# Side-chain changes in a minibinder for the flagellar assembly factor FliW

Target, FliW from Cytobacillus: MKIETKYQGTVEVSSEQHLHFPVGLPGFPEEQQYVLLPFLEELPYFILQSINTAELAFVVVDPYAFFADYEFQLNEASQHALQIEQPEDVATFVILTLKEPFKSSTANLQGPLVINMKKRMGKQLVLNDARYKTKHPLFQLMEEDASCSY

Starting binder: PTLEEVKREAEEVIEGFSPEKRRRARRELEDIVEDFRRAGAEKGDNRLAKAYITLFLIAFMIQ

Computed backbone of the complex, before any changes:
């Protein structure tokens, strides 16, 4: 099946690549069909592309590549909604807002995307953890730990 | 890769940008690379620096 994409032109996708988001994404509740396209080989950068709307796409990353201590617990309701049977079937992504200047770019660490890769179902969570912001600074190399935290 | 190799590869990509975009990208690249130097990237694994700089280049390409 060929789809039109925001950044990658016409792309062939198989039915095995389709992801279903039953409640959609914030701001786009009726857009429920997506595909996760790699943007560059061997790097943890993906485009979450709407199958039905070419102009609707999100730049997403594996958060653990940039935030080694990122962690959260998936509650039972979300586990049931995503039909999760084994933890190894779960993938986590976060949406980026890439800005100019680049150092002002942010990641939504409060709202990770959790995907059951076996069942091809996904959901955006809302974490209740003060460490994680919806507009969390992406470029933290020079942002230090707080001098008052460990 | 060394931080200087990562920087040079990014400069080659930037050379393909339009003149206005190229000037902005070069300025930001210098800032980003200097931040990595201050953090001691020459002593460590520059894969993280490559990841950030690649993402920086993507931000310019999708504008």
């Amino acid at each position: 099946m060929k789809i039109e994409t925001k950044y990658q032109g016409t792309v062939e996708v198989s039915s095995e690549q389709h992801l279903h988001f039953p409640v959609g994404l914030p701001g786009f509740p009726e857009e429920q069909q997506y595909v996760l396209l790699p943007f560059l080989e061997e790097l943890p950068y993906f485009i979450l592309q709407s199958i039905n709307t070419a102009e609707l796409a999100f730049v997403v990353v594996d958060p653990y590549a940039f935030f080694a201590d990122y962690e959260f617990q998936l509650n039972e309701a979300s586990q049931h909604a995503l039909q999760i049977e084994q933890p190894e079937d779960v993938a986590t992504f976060v949406i980026l807002t890439l800005k100019e200047p680049f150092k002002s770019s942010t990641a939504n660490l409060q709202g990770p995307l959790v995907i059951n890769m076996k069942k091809r179902m996904g959901k955006q969570l809302v974490l209740n953890d003060a460490r994680y912001k919806t507009k969390h600074p992406l470029f933290q190399l020079m942002e230090e730990d707080a001098s008052c935290s460990y | 890769p060394t931080l200087e190799e990562v920087k040079r590869e990014a400069e080659e990509v930037i050379e393909g940008f339009s003149p206005e975009k190229r000037r902005r990208a070069r300025r930001e690249l210098e800032d980003i690379v200097e931040d990595f130097r201050r953090a001691g990237a020459e002593k460590g694994d520059n894969r993280l620096a490559k990841a950030y700089i690649t993402l920086f280049l993507i931000a310019f390409m999708i504008q």

Every structure and every verdict on binding here came from computation, not from measurement.

## Helix 2 and the target's loops

The first step, E28D/F36L in the binder, was expected to enhance affinity. The shorter D28 gave up contact with target P101 and a hydrogen bond to the target's F102 backbone, yet stayed near the like charge of target E100. Binder L36 still met target F139 but exchanged L141 for M142. These contacts did not clearly explain the gain. Both changes entered the parent sequence, the base for the next comparison.

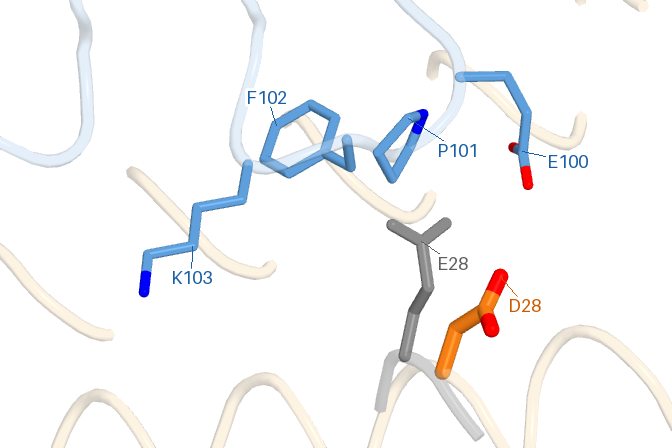
E28D near target E100 to K103, with the old side chain gray, the new one orange and target residues blue. In every panel, a dashed line is a polar contact in that particular model; the text counts only contacts that most of the models share.

A41R improved predicted binding and was kept. Alanine had made no lasting contact, whereas arginine formed a salt bridge with target D145 and a hydrogen bond to the target's M142 backbone. Its length and charge probably brought these partners within reach.

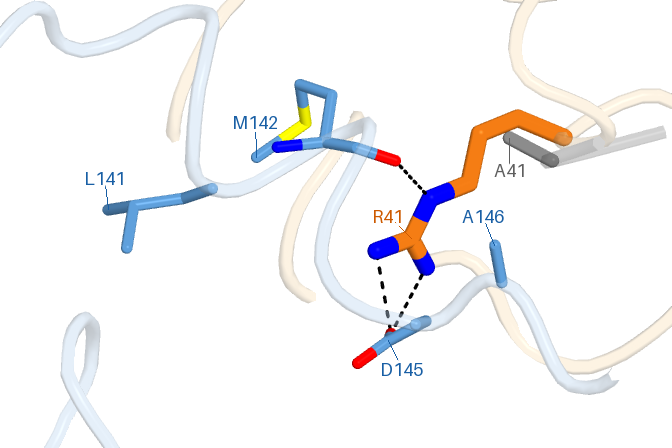
A41R with target M142 and D145.

## Helix 3 and the adjoining face of helix 2

L55P made a far poorer predicted binder and was discarded. Leucine had nestled among target Y45, L96 and F102; with proline, the binder could not be placed reliably. Proline lacks the amide hydrogen that a helix uses, so it may have distorted helix 3 as well as removing hydrophobic contact.

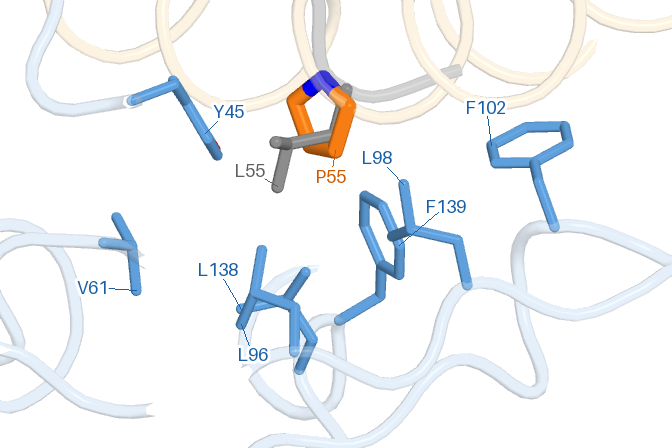
L55P with target Y45, L96 and F102.

The calculation strongly disfavored D35E/R41W/T54M, and the parent sequence stood. Binder E35 preserved the salt bridge to target K103, and M54 touched target L43 instead of Y45. Binder W41 lay against target M142, D145 and A146 without arginine's polar bonds, a plausible cost that could not be separated from the other changes.

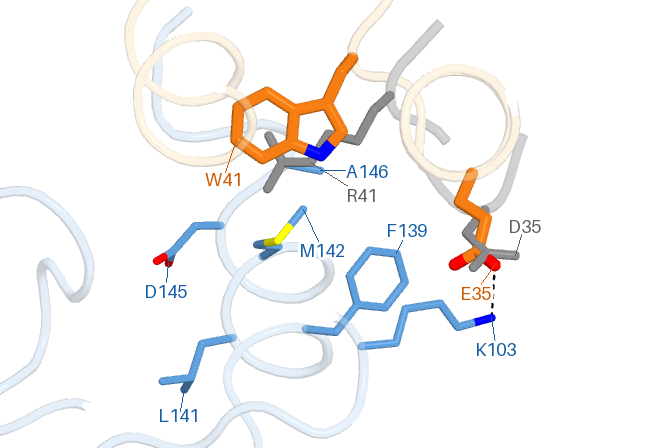
R41W and D35E with target K103, F139, M142 and D145.

L48I/I62Y sharply reduced predicted binding and was dropped. Binder residue 48 shifted from target F66 to A65, while Y62 retained target Y7 and F39 and added a hydrogen bond to the Y7 backbone. Binder I58 lost touch with target L40. Poorer packing may have outweighed the new bond.

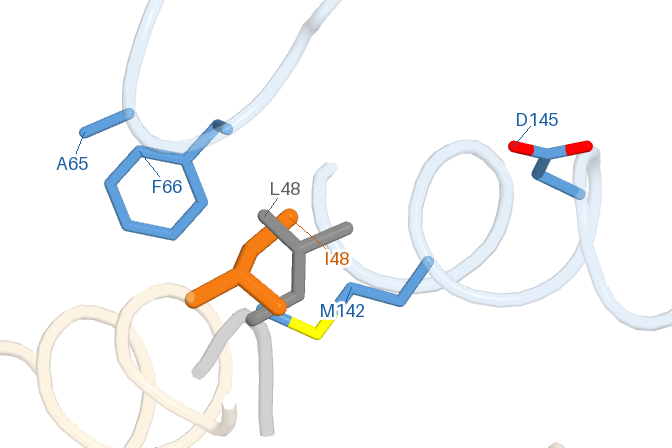
L48I with target A65, F66 and M142.

With A51Y/M61L, predicted binding was essentially unchanged, and neither change was adopted. The tyrosine spread across target L43, P44 and A65 in addition to F66, but binder residue 61 let go of target F39. Gain and loss may have cancelled, or both may have mattered little.

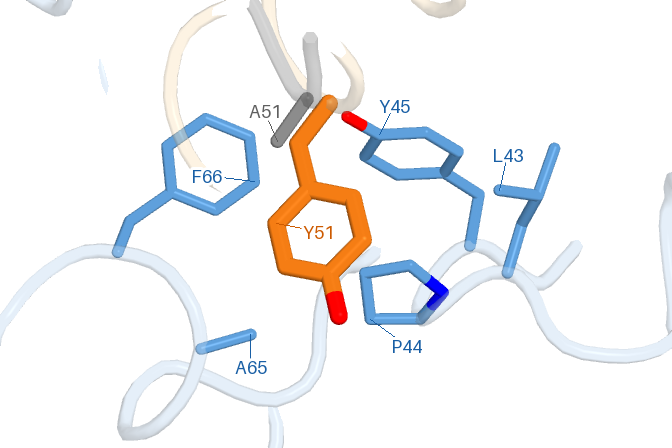
A51Y with target L43, P44, A65 and F66.

D28R/A49Y/A59M was much less likely to bind, by the model, and was set aside. No dependable complex emerged. Binder A59 had rested against target L98 and F102, where methionine might have been crowded, but the charge reversal at 28 or the large ring at 49 could also have been responsible.

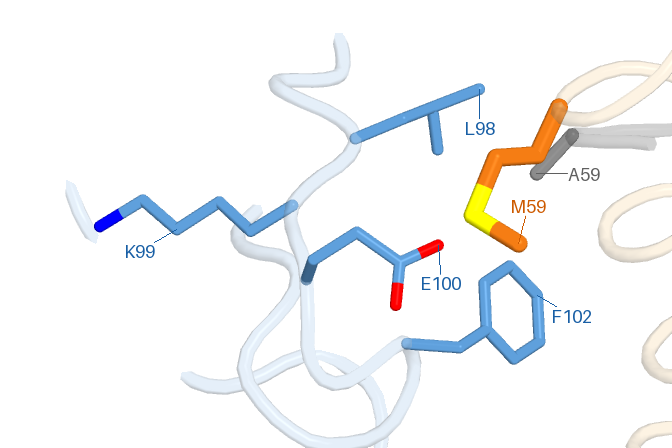
A59M with target L98 and F102.

Y52F was expected to reduce affinity, so tyrosine stayed. Either ring contacted target F102, L138, F139 and M142, leaving the loss unexplained by packing partners. Only the hydroxyl had been removed, which suggested a polar role; in the starting complex, this tyrosine had hydrogen-bonded to the backbone of target L138.

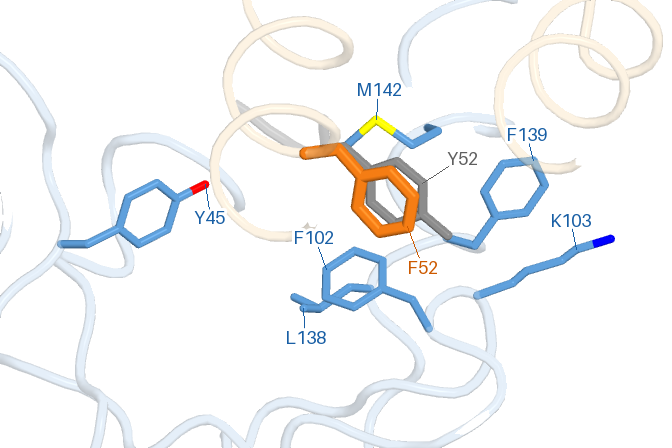
Y52F with target F102, L138, F139 and M142.

A51R gave a better predicted binder and joined the parent sequence. Arginine preserved alanine's contacts with target Y45 and F66, then reached target A65 and hydrogen-bonded to its backbone. Tyrosine had reached A65 without that bond, so the polar interaction may have counted for more than bulk.

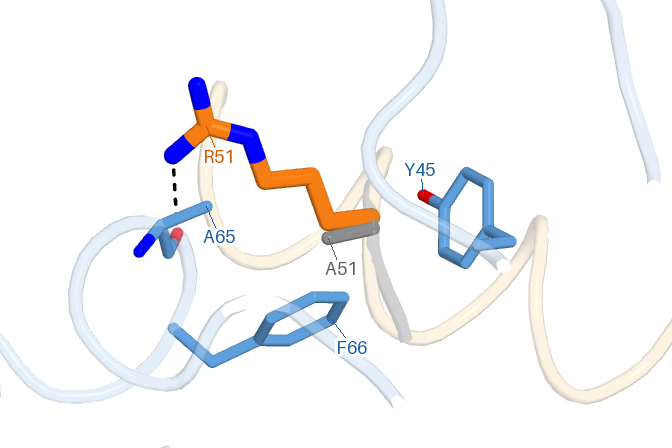
A51R with target Y45, A65 and F66.

## Around target K103 and F139

Predicted binding fell steeply with D28A/D35L, which was rejected. Binder A28 removed an acid from beside target E100, but L35, though still touching target F139, could not form the salt bridge to target K103. Binder R41 also lost its pairing with target D145. The lost attractions may have exceeded any relief from repulsion.

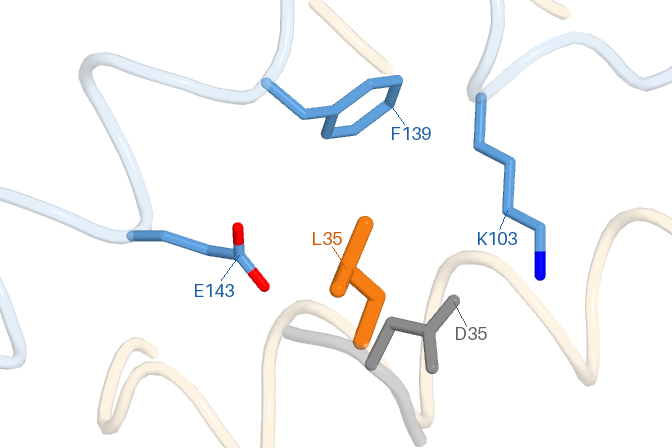
D35L with target K103 and F139.

The next step, D35S/T54Q/F56L, was favored by the calculation, and all three changes were carried forward. Serine replaced the salt bridge to target K103 with a hydrogen bond, glutamine gained a hydrogen bond to target Y45, and leucine maintained contact with target F102. Binder R27 also paired with target E100. No single change could be credited, but position 35 evidently did not require a charge.

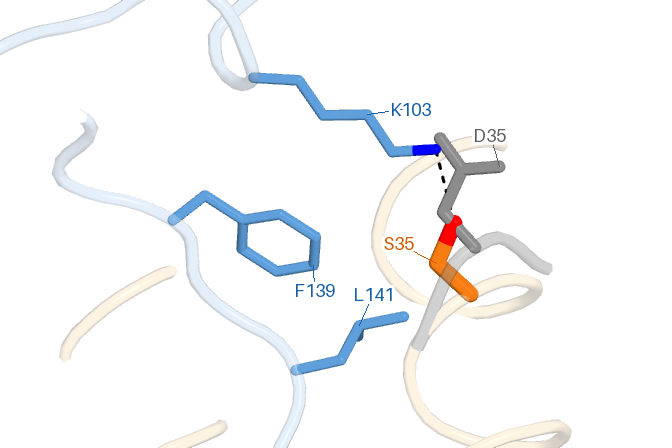
D35S with target K103 and F139.

I32L left predicted binding about level and was not retained. Both isomers touched target F102, K103 and F139, suggesting that this patch accepted either hydrophobic shape. The salt bridge from binder R27 to target E100 disappeared at no apparent cost.

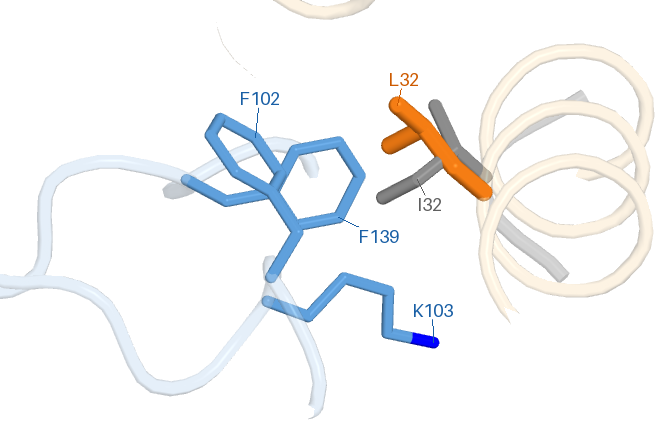
I32L with target F102, K103 and F139.

## The target's hydrophobic surface and its borders

L55F was expected to reduce affinity greatly, and leucine remained. The ring reached target L98 and L138 but left F66, while binder D28 lost its contacts with target P101 and the F102 backbone. The larger side chain probably fitted only by disturbing the neighboring interface.

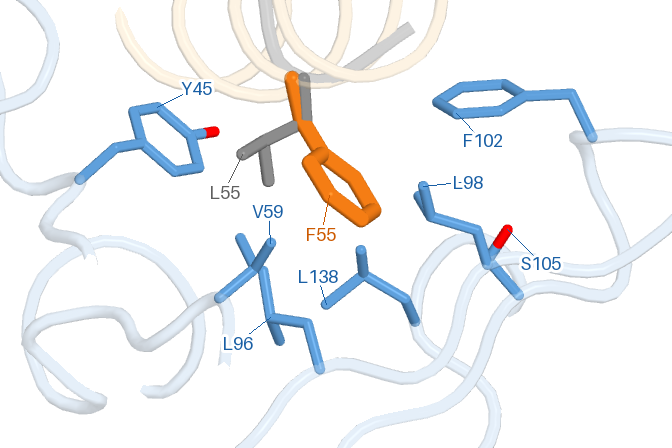
L55F with target Y45, L96, L98, F102 and L138.

S35E/K43R/I58T made little difference to predicted binding, so the parent sequence was kept. Binder E35 restored a salt bridge to target K103, and R43, like the lysine before it, had no stable partner on the target. Binder T58 traded target L40 for L98 and hydrogen-bonded to target Y45, while binder Q54 lost its own bond to that residue. These exchanges may have roughly balanced.

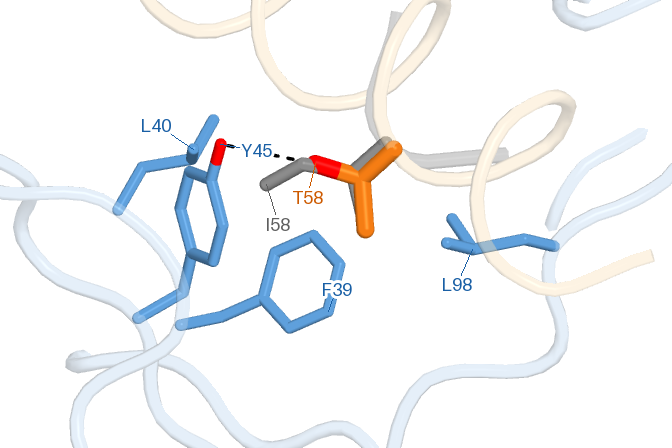
I58T with target F39, L40, Y45 and L98.

A far poorer predicted binder resulted from R24K/L55Y/F60H, which was abandoned. The model found no convincing arrangement of the two proteins. Binder R24 and F60 had both met target E100, so either change could have contributed, although the L55F result made the aromatic ring at 55 a likely cause.

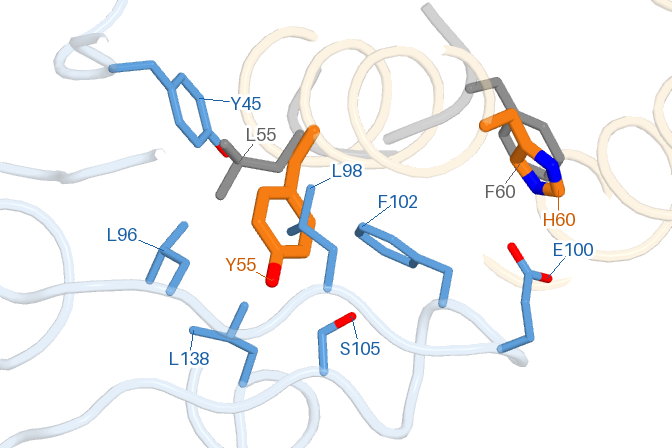
L55Y and F60H with target Y45, L96, E100 and F102.

D31Y/L36K/I62L was disfavored by the calculation and went no further. Tyrosine touched target K103 and F139 but forfeited aspartate's salt bridge to K103, and lysine lost the contact that binder L36 had made with F139. Binder L62 still met target Y7 and F39, so the helix 2 changes seemed the likelier source of the loss.

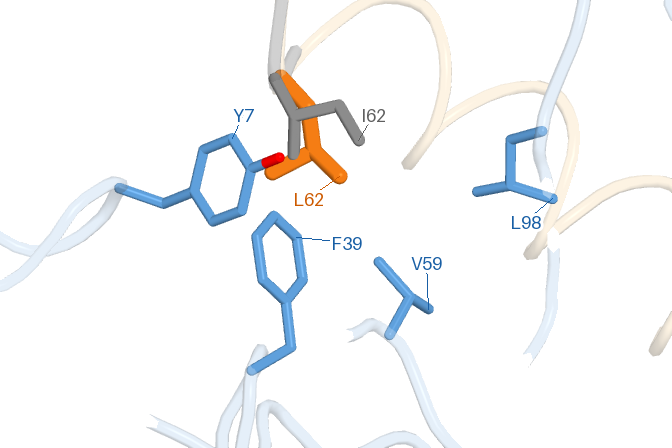
I62L with target Y7 and F39.

By the model, I32D/A39M/G40R was far less likely to bind, and it was discarded. Its placement on the target was uncertain. Burying aspartate where isoleucine had met target F102 and F139 would probably be costly, though the added bulk at binder positions 39 and 40, previously in little or no contact, could also have interfered.

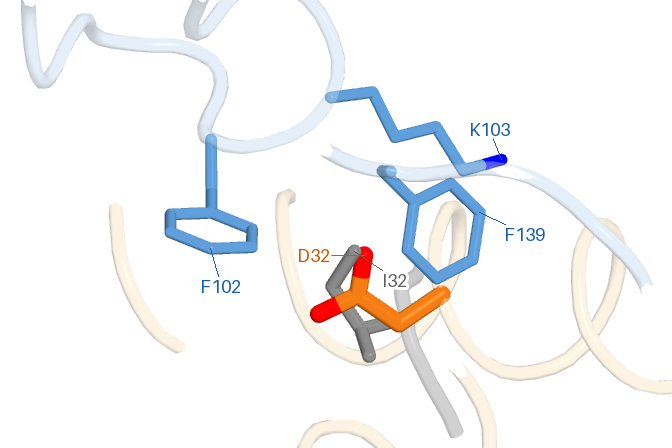
I32D laid onto the parent sequence's pose, with target F102, K103 and F139.

D31S/L55F/M61Q greatly reduced predicted binding and was not adopted. Serine held target K103 by a hydrogen bond instead of a salt bridge, and glutamine only grazed target F39. Binder F55 made the same contacts as when introduced alone, and probably accounted for much of the decline.

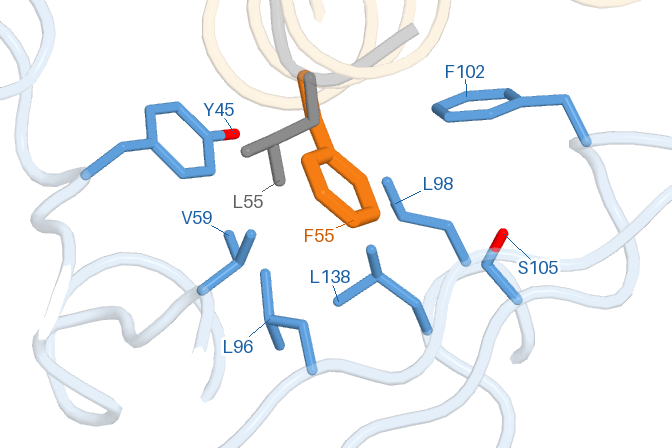
L55F with target Y45, L96, L98 and F102.

## The whole interface

The best design carried E28D/D35S/F36L/A41R/A51R/T54Q/F56L. It was a far better predicted binder than the starting design, and its interface was modelled with confidence.

Final binder: PTLEEVKREAEEVIEGFSPEKRRRARRDLEDIVESLRRAGREKGDNRLAKRYIQLLLIAFMIQ

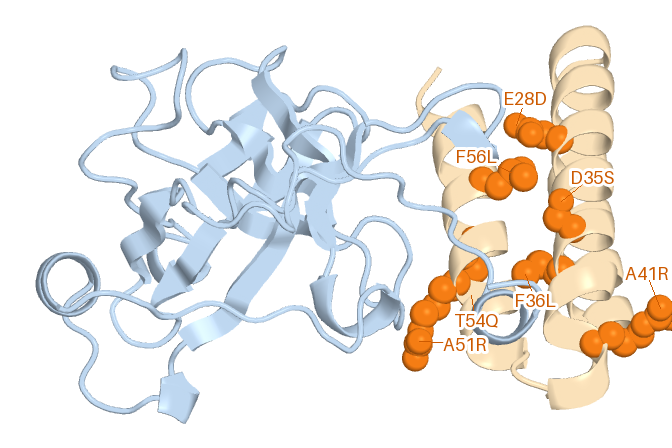
The final complex, with the target pale blue, the binder pale orange and side chains that differ from the start as orange spheres.

The predictions favored a closely fitted hydrophobic center on binder helix 3: leucine at 55 against target Y45, F66, L96 and F102, and tyrosine at 52, which hydrogen-bonded to the target backbone at L138 and Q140. Nonpolar binder residues at 32, 36 and 56 covered target F102 and F139, while those at 58, 61 and 62 gathered around target F39.

At the rim, the calculation favored polar side chains with partners in reach. Binder arginines at 51 and 41 each helped on their own, although R41 was no longer among the steady contacts in the final complex. Less direct evidence, from combined changes, supported aspartate at 31 and a polar residue at 35 facing target K103, and glutamine at 54 facing target Y45.

The predictions argued most directly against proline or an aromatic ring at binder position 55 and against removing the hydroxyl at 52. Charges at 32 or 36 and leucine at 35 were also suspect, though each was tried only alongside other changes.